The binder covers a patch of the target where a helix lies beside a set of strands, offering nonpolar side chains, charged groups and exposed backbone. The target is a homing endonuclease LAGLIDADG domain-containing protein from Burkholderiales, and the binder is an antibody Fv.

Target sequence: MNNLTSVVVPEPAQFYCEADERNFFTWLSGIDGISKYVGTQSGLNLTIPTPMDRGSFYDLVGLLSRYSLDLKCLRPLTINHPDQWFTDKKNYWYEKVFSS

Starting design: VH: EVQLVQSGAEVKKPGESLKISCKGSGYTLTKIFIGWVRQMPGKGLEWMGIILLFTGLTRYSPSFQGQVTISADKSITTAYLQWSSLKASDTAMYYCARIDFKKVDSDSLLWGQGTLVTVSS VL: DIVMTQTPLSSPVTLGQPASISCRSSQSLTLSNGTISLSWLQQRPGQPPRLLIYEGSNRASGVPDRFSGSGAGTDFTLKISRVEAEDVGVYYCMQMTIHKLTFGGGTKVEIK

The two are predicted to dock like this:
Amino acid sequence: MNNLTSVVVPEPAQFYCEADERNFFTWLSGIDGISKYVGTQSGLNLTIPTPMDRGSFYDLVGLLSRYSLDLKCLRPLTINHPDQWFTDKKNYWYEKVFSS
Amino acid sequence: EVQLVQSGAEVKKPGESLKISCKGSGYTLTKIFIGWVRQMPGKGLEWMGIILLFTGLTRYSPSFQGQVTISADKSITTAYLQWSSLKASDTAMYYCARIDFKKVDSDSLLWGQGTLVTVSS
Amino acid sequence: DIVMTQTPLSSPVTLGQPASISCRSSQSLTLSNGTISLSWLQQRPGQPPRLLIYEGSNRASGVPDRFSGSGAGTDFTLKISRVEAEDVGVYYCMQMTIHKLTFGGGTKVEIK
């Protein structure tokens, strides 16, 4: 059973050029596991059918990491996921998603 | 100030090619999608495909995959819908829709005026 | 893929009387934060569609308050409290994502 999960991710504080903004939104828009995004004062509100596939999650982690954005917002995508990979401490991103 | 202007009505014969356009008039295009929608006479709205205007990232409805080509020219803020060989069953009204996913309200979705395509012998 | 089914297909209504249009989705359109990923379109005769309601219940700019949207989960309703002549047309429920647009089959509202 798929649920539509809302996750608010930070948007970069600034884009240094038009190509930079294009790169960010092109990457985001290419992630198959994201249905849409909406701009809010708190960041981008992503609509994500859950459970999310590994590839899409990895791409999202990569995007946020490349822009040095906080990964803690991704925690709701991992906690109740049937695939134990999403909570595996061996993943390079684990500490950044789960740190307090 | 943001408007979508579609190319004019077309009368064509089966087997002919056609490229229709949808031109926007906005400044920030990095997040703008254009959707193409068919409406056959007396029928509902059918999604054909969607394109991220600035990069050309394109997704097609399975019913239209391989049947049409969606493309864009970002330098003139224009999206295109193209047939290599028209059929009589392609007779319909074709709409483009500009979608700004960063917005929620009325400005998130704007429609072109439509392009009537008539294909007959 | 999400399938959206509208009822009725046609709604003939006496001027000044209410109209009610239903949309059912094959999957829940309620997000975890409670927002609704569903819009309503109005298409008057001979005109392009226009956005009427967004996020389930919010009227787009310039839409009269006789139009209201409600519902959650898989069941959604558009109501016109008092139908006027200008309300004649076809109404569609819709969801748009960065991957696709999804439409209901449409409901024609006409004056009897």
């Amino acid at each position: 059973m798929n649920n539509l999960t809302s996750v608010v991710v930070p948007e970069p504080a600034q884009f240094y050029c038009e190509a930079d903004e294009r790169n960010f939104f092109t990457w985001l828009s290419g992630i198959d596991g994201i249905s849409k995004y909406v701009g809010t004062q708190s960041g981008l509100n992503l609509t994500i059918p859950t459970p999310m596939d590994r590839g899409s999650f990895y791409d999202l982690v990569g995007l946020l990491s490349r822009y040095s954005l906080d990964l803690k917002c991704l925690r709701p995508l991992t906690i109740n996921h049937p695939d134990q990979w999403f909570t595996d401490k061996k993943n390079y991103w684990y500490e950044k998603v789960f740190s307090s | 100030e943001v408007q979508l202007v579609q190319s004019g009505a077309e009368v064509k014969k089966p087997g002919e090619s056609l490229k229709i356009s949808c031109k926007g008039s906005g400044y920030t295009l990095t997040k703008i999608f254009i959707g193409w929608v068919r409406q056959m006479p007396g029928k509902g709205l059918e999604w054909m495909g969607i394109i991220l205007l600035f990069t050309g990232l394109t997704r097609y409805s399975p019913s239209f995959q391989g049947q049409v080509t969606i493309s864009a020219d970002k330098s003139i803020t224009t999206a295109y819908l193209q047939w290599s060989s028209l059929k009589a069953s392609d007779t319909a009204m074709y709409y483009c829709a500009r979608i700004d996913f960063k917005k929620v309200d009325s400005d998130s979705l704007l429609w072109g005026q439509g392009t009537l395509v008539t294909v007959s012998s | 893929d999400i399938v959206m089914t509208q009822t009725p297909l046609s709604s003939p209504v006496t001027l000044g009387q209410p109209a009610s249009i239903s949309c059912r989705s094959s999957q829940s359109l309620t997000l975890s934060n409670g927002t609704i990923s569903l819009s309503w379109l109005q298409q008057r005769p001979g005109q392009p569609p226009r956005l009427l309601i967004y996020e389930g219940s919010n009227r787009a700019s310039g839409v009269p308050d006789r139009f209201s949207g409600s519902g959650a989960g898989t069941d959604f309703t558009l109501k016109i409290s008092r139908v006027e002549a200008e309300d004649v047309g076809v109404y569609y429920c819709m969801q748009m994502t960065i991957h696709k647009l999804t439409f209901g089959g449409g409901t024609k509202v006409e004056i009897k």

Every verdict on binding here comes from scoring predicted structures, with nothing measured. Binder residues are marked HC (heavy chain) or LC (light chain), and unmarked residues belong to the target. Numbering runs sequentially along each chain. Each step alters the running best, initially the starting design, and is compared with it.

Problem: What does HC K102Y do in CDR-H3?

Solution: The variant ranks far higher and becomes the running best. Lysine forms a salt bridge with E11, lies against F25, Y37 and L44, and makes a backbone hydrogen bond with G39. Tyrosine keeps that packing and backbone bond, hydrogen-bonds to E11, and adds packing on E11 and G39, although HC F101 loses Y37. A ring with a polar tip seems to suit this nonpolar patch bordered by an acid.

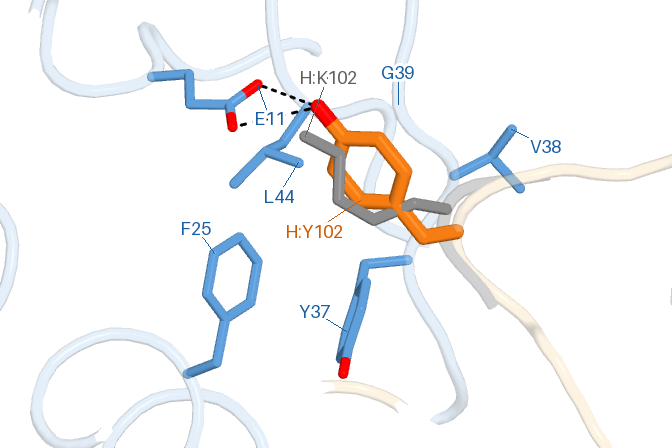
HC K102Y, with the old side chain in gray, the new one in orange, and target E11, F25, Y37, G39 and L44 in blue. The close-ups each come from a single predicted structure, whose polar contacts are dashed; the text counts only contacts that most of the models share.

Problem: How does HC F33Y fare in CDR-H1?

Solution: By the model, it is far less likely to bind. Phenylalanine only grazes S29 and Y37, and the variant cannot be placed reliably. The added hydroxyl may lack room or a partner, but no contact shows this.

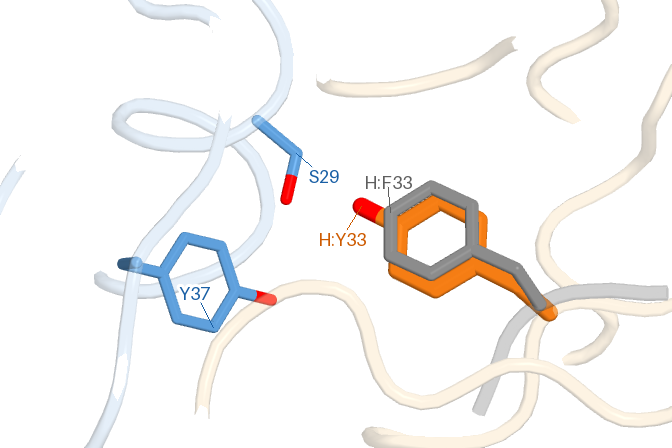
HC F33Y, laid onto the earlier pose near target S29 and Y37.

Problem: What happens when HC F54A and HC V104I come together?

Solution: The pair underperforms badly in silico. Beforehand, HC F54 in CDR-H2 rests on E18 and R22, and HC V104 in CDR-H3 on V38. With the ring removed and the valine enlarged, no dependable complex emerges, and this step cannot separate the two effects.

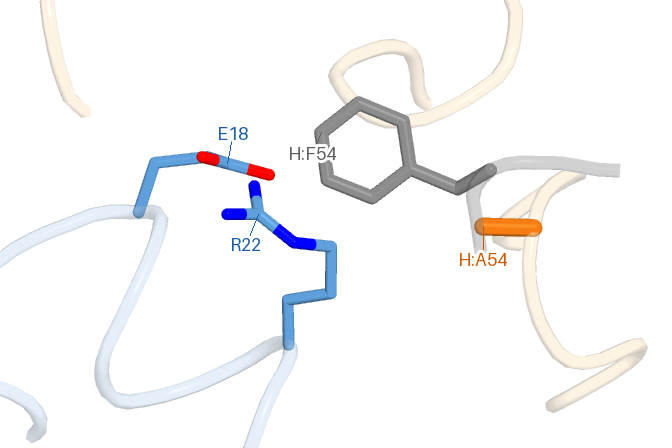
HC F54A beside target E18 and R22.

Problem: Where does HC T30Q, in CDR-H1, rank?

Solution: It ranks far lower. Threonine sits at the fringe of E21 and F25, while the longer glutamine leaves the binder's placement uncertain. Such faint contacts do not explain so large a drop.

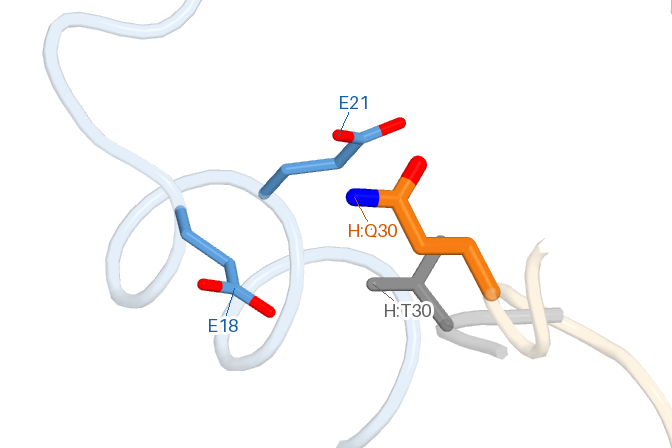
HC T30Q, laid onto the earlier pose near target E18 and E21.

Problem: What follows from HC L52Y with LC L31I?

Solution: The model finds binding far less likely, and the binder sits differently. In CDR-H2, HC L52 brushes T26 and S29, whereas the tyrosine hydrogen-bonds to E18 and leans on E21. In CDR-L1, LC L31 lies against L4, S6 and T47, but the isoleucine finds no lasting contact. The bulky tyrosine may drive the shift, though neither change is isolated.

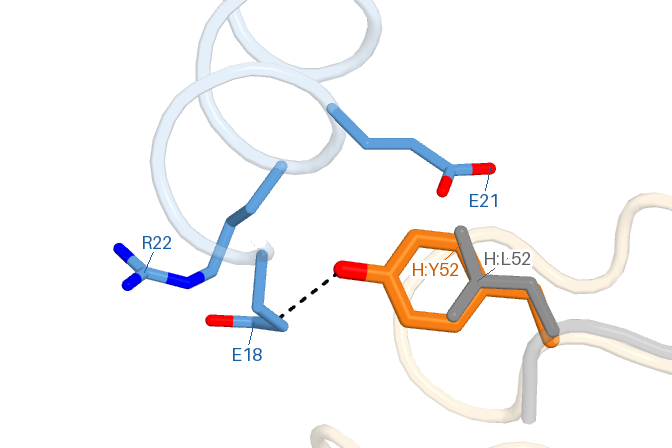
HC L52Y near target E18, E21 and R22, with the old binder laid onto the new pose.

Problem: How does LC S37D, in CDR-L1, compare?

Solution: It outperforms the running best in silico and is carried forward with HC K102Y. Serine's hydrogen bond to K36 becomes a salt bridge. Pairing this strand lysine with a negative charge probably accounts for the gain.

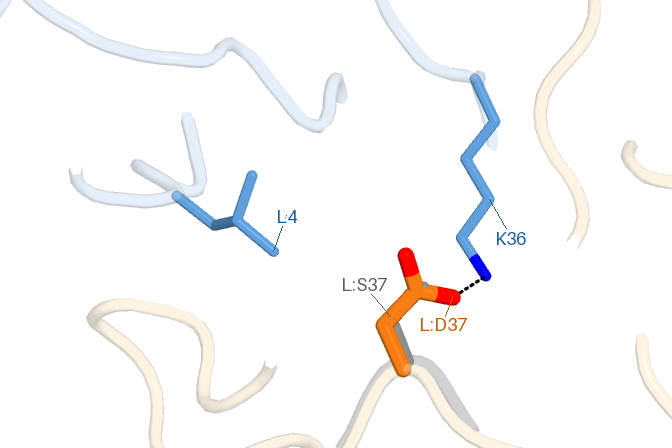
LC S37D beside target L4 and K36.

Problem: What is the effect of HC R59H plus HC Y102E?

Solution: The design ranks far lower. In CDR-H2, HC R59 forms a salt bridge with D32, which the shorter histidine hardly reaches. Glutamate at HC 102 keeps F25, Y37 and the backbone bond to G39, but loses L44 and puts a negative charge near E11. Either the lost attraction or the new repulsion could be responsible.

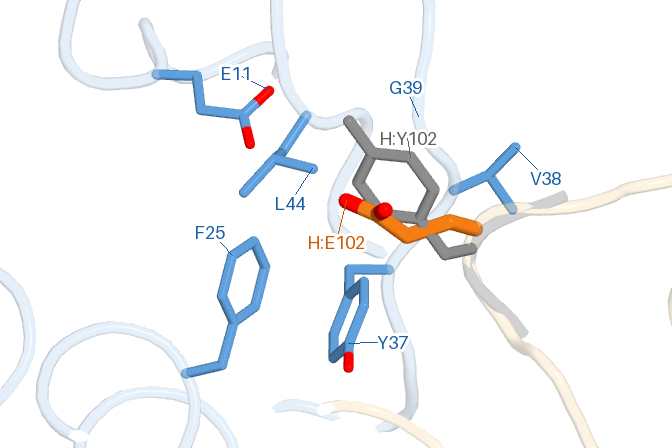
HC Y102E among target E11, F25, Y37, G39 and L44.

Problem: What does HC Y102F do alone?

Solution: It makes binding far less likely, by the model. The ring still meets F25, Y37, G39 and L44, but contact with E11 and the backbone bond to G39 disappear, and HC V104 leaves V38. The tyrosine hydroxyl may help seat the ring so that the loop lines up with the target strand.

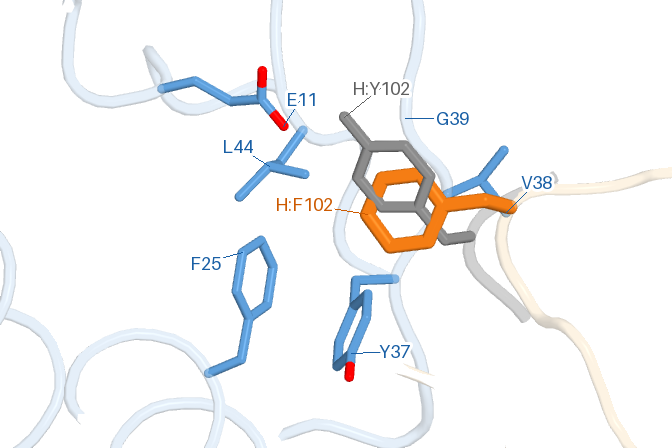
HC Y102F among target E11, F25, Y37, V38, G39 and L44.

Problem: How does LC I98P fare in CDR-L3?

Solution: It underperforms by a wide margin in silico. Isoleucine nestles against S29, K36 and Y37 and bonds backbone to backbone with S35. The variant has no trustworthy placement, perhaps because proline lacks an amide hydrogen and restricts the loop's shape.

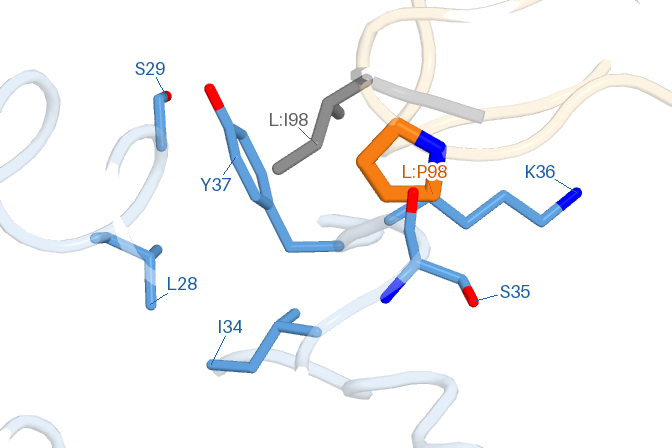
LC I98P, laid onto the earlier pose near target S29, S35, K36 and Y37.

Problem: What if HC F33H accompanies LC I98P?

Solution: This pair also ranks far lower. The light touch of HC F33 on S29 and Y37 and the close fit of LC I98 give way to an uncertain complex. Proline alone causes a large drop, so the histidine's effect cannot be read.

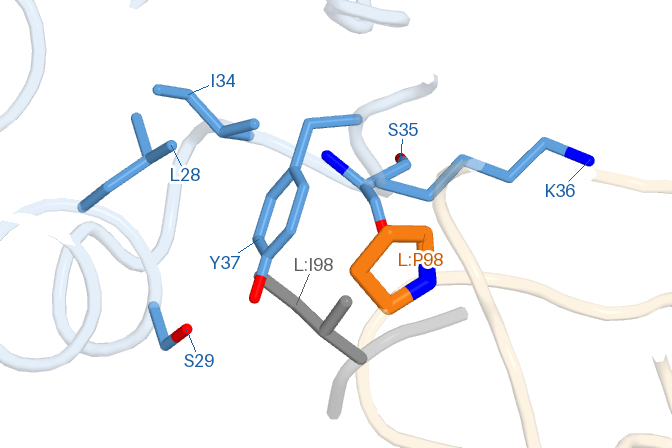
LC I98P in the paired variant, laid onto the earlier pose near target S29, S35, K36 and Y37.

Problem: What comes of HC F54A with LC L31I?

Solution: The design is more likely to bind, by the model, and both changes join the running best. Alanine gives up E18 but keeps R22, which HC T30 now touches too. Isoleucine retains L4 and T47 and adds S6, which leucine misses in the preceding design. Either change might improve the fit. Their success here casts suspicion on their earlier partners, HC V104I and HC L52Y, although the background differs.

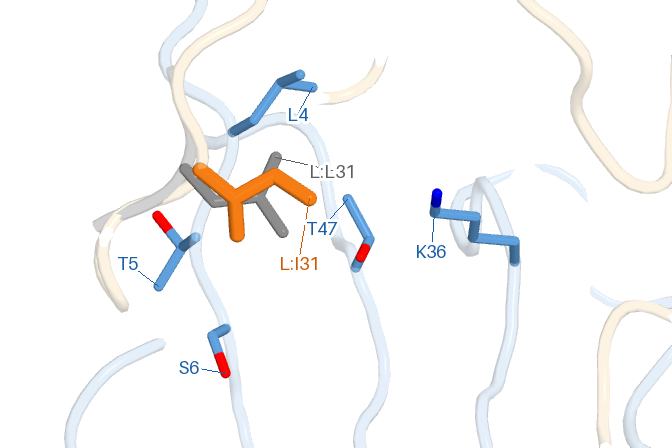
LC L31I beside target L4, S6 and T47.

Problem: Where does LC S32D, in CDR-L1, rank?

Solution: It ranks about level, so serine stays. Both residues hydrogen-bond to the backbone of L4 and S6, and aspartate also rests on T5. The shared bonds seem to matter more than the extra packing or charge.

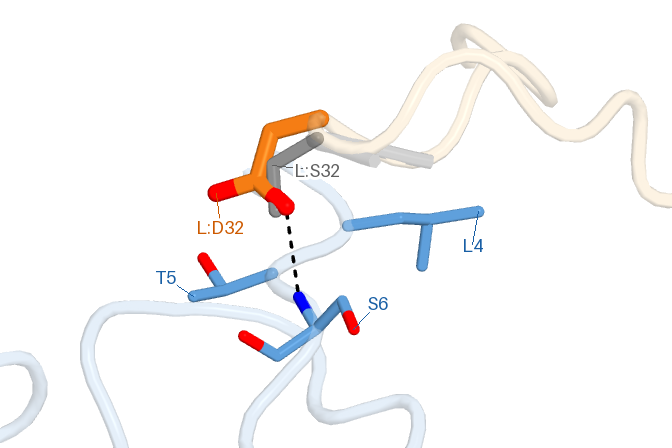
LC S32D beside target L4, T5 and S6.

Problem: What does LC I98P do in the present running best?

Solution: Again it ranks far lower. Proline touches K36 but loses S29, Y37 and the backbone bond to S35. LC H99 also lets go of D32, and HC F101 of K36. New hydrogen bonds from HC T55 to T26 and LC M96 to K36, with LC S32 packing on T5, evidently do not compensate. This supports the idea that proline disrupts pairing with the strand.

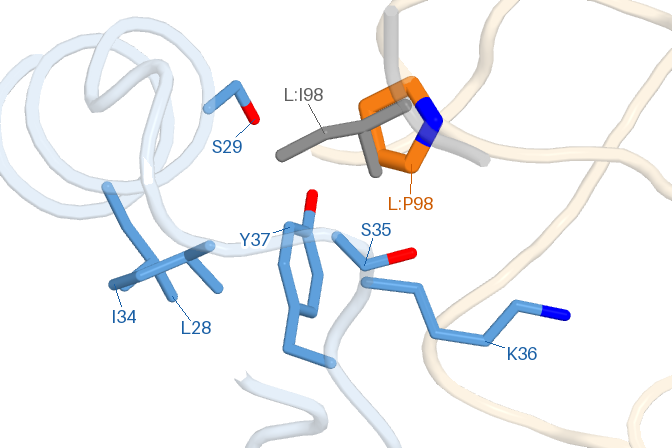
LC I98P beside target S29, S35, K36 and Y37.

Problem: How does HC L52T compare?

Solution: It underperforms in silico. Leucine lies against T26 in the running best, whereas threonine holds no stable contact. HC L57 also loses S29, though HC T30 gains F25. The smaller, more polar side chain probably falls short of the helix.

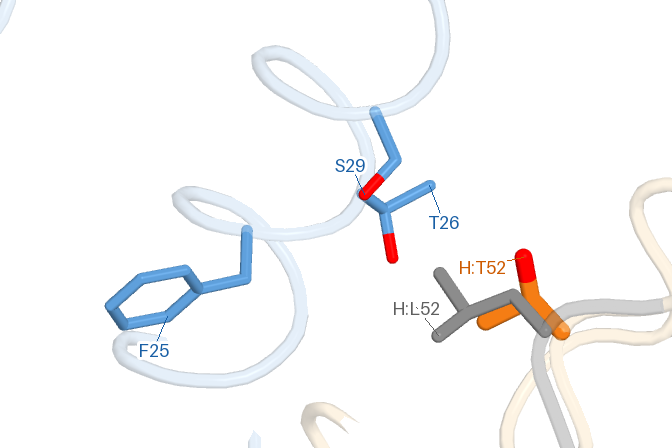
HC L52T near target F25, T26 and S29.

Problem: What happens with HC Y102S and LC H99M?

Solution: Binding becomes far less likely, by the model. Serine keeps only the backbone bond to G39. In CDR-L3, methionine still touches D32 but lacks histidine's hydrogen bonds to the backbone of I31, D32 and I34. HC K31 and HC F101 pick up Y37, while HC F33 loses S29 and LC I98 loses K36. Both changes remove contacts, so neither can be singled out.

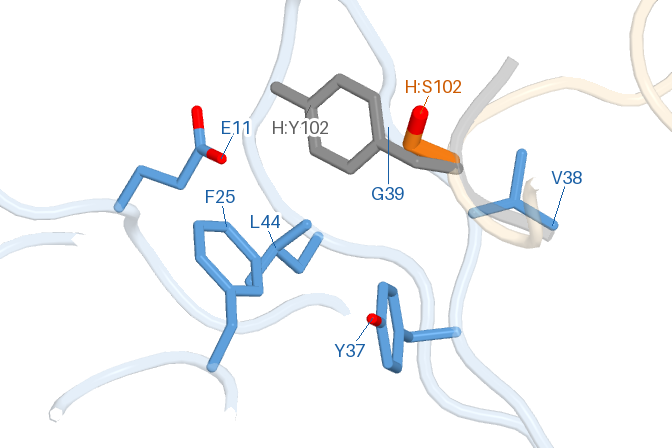
HC Y102S among target E11, F25, Y37, G39 and L44.

Problem: What does HC Y102V do?

Solution: It ranks lower. Valine retains Y37 and the backbone bond to G39 but no longer reaches E11, F25 or L44. Elsewhere, HC F33 loses S29 and HC A54 loses R22. The drop is milder than with phenylalanine, possibly because the backbone bond survives, but lysine keeps that bond too and trails tyrosine widely. The backgrounds differ, and contacts do not fully explain the order.

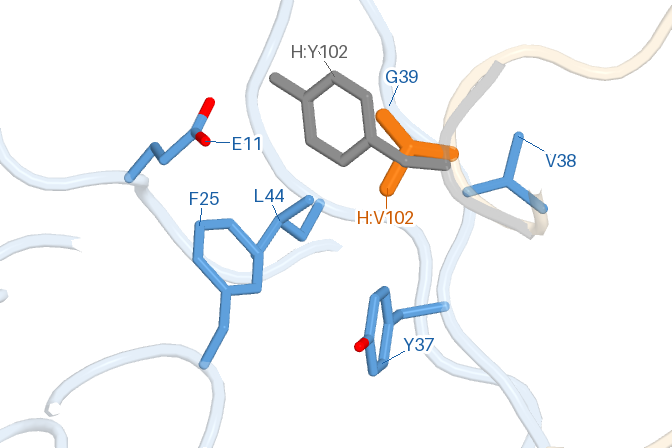
HC Y102V among target E11, F25, Y37, G39 and L44.

The best design overall carries HC F54A, HC K102Y, LC L31I and LC S37D. It ranks far higher than the start, and its interface is predicted with confidence.

Final design: VH: EVQLVQSGAEVKKPGESLKISCKGSGYTLTKIFIGWVRQMPGKGLEWMGIILLATGLTRYSPSFQGQVTISADKSITTAYLQWSSLKASDTAMYYCARIDFYKVDSDSLLWGQGTLVTVSS VL: DIVMTQTPLSSPVTLGQPASISCRSSQSLTISNGTIDLSWLQQRPGQPPRLLIYEGSNRASGVPDRFSGSGAGTDFTLKISRVEAEDVGVYYCMQMTIHKLTFGGGTKVEIK

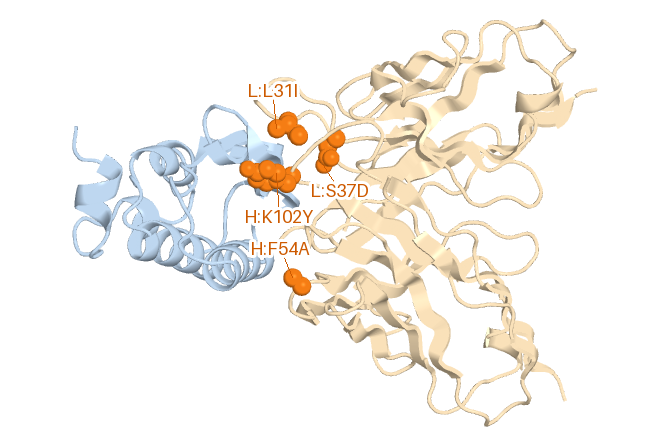
The whole final complex, with the target in pale blue, the binder in pale orange, and side chains that differ from the start as orange spheres.

Against this target, the predictions favor tyrosine at HC 102, covering F25, Y37 and L44 while hydrogen-bonding to E11 and the G39 backbone. Along the same strand, they favor an acid at LC 37 opposite K36, and a nonpolar residue at LC 98 whose backbone can pair with S35. Leucine at HC 52 suits the helix at T26. A small alanine at HC 54 and a branched isoleucine at LC 31 are favored as a pair, while LC 32 accepts serine or aspartate. Arginine at HC 59 for D32, histidine at LC 99 for the nearby loop backbone, and valine at HC 104 for V38 look worth keeping, though that evidence comes from paired changes.

The predictions disfavor proline at LC 98, glutamine at HC 30, tyrosine at HC 33, threonine and possibly tyrosine at HC 52, and every alternative to tyrosine tried at HC 102.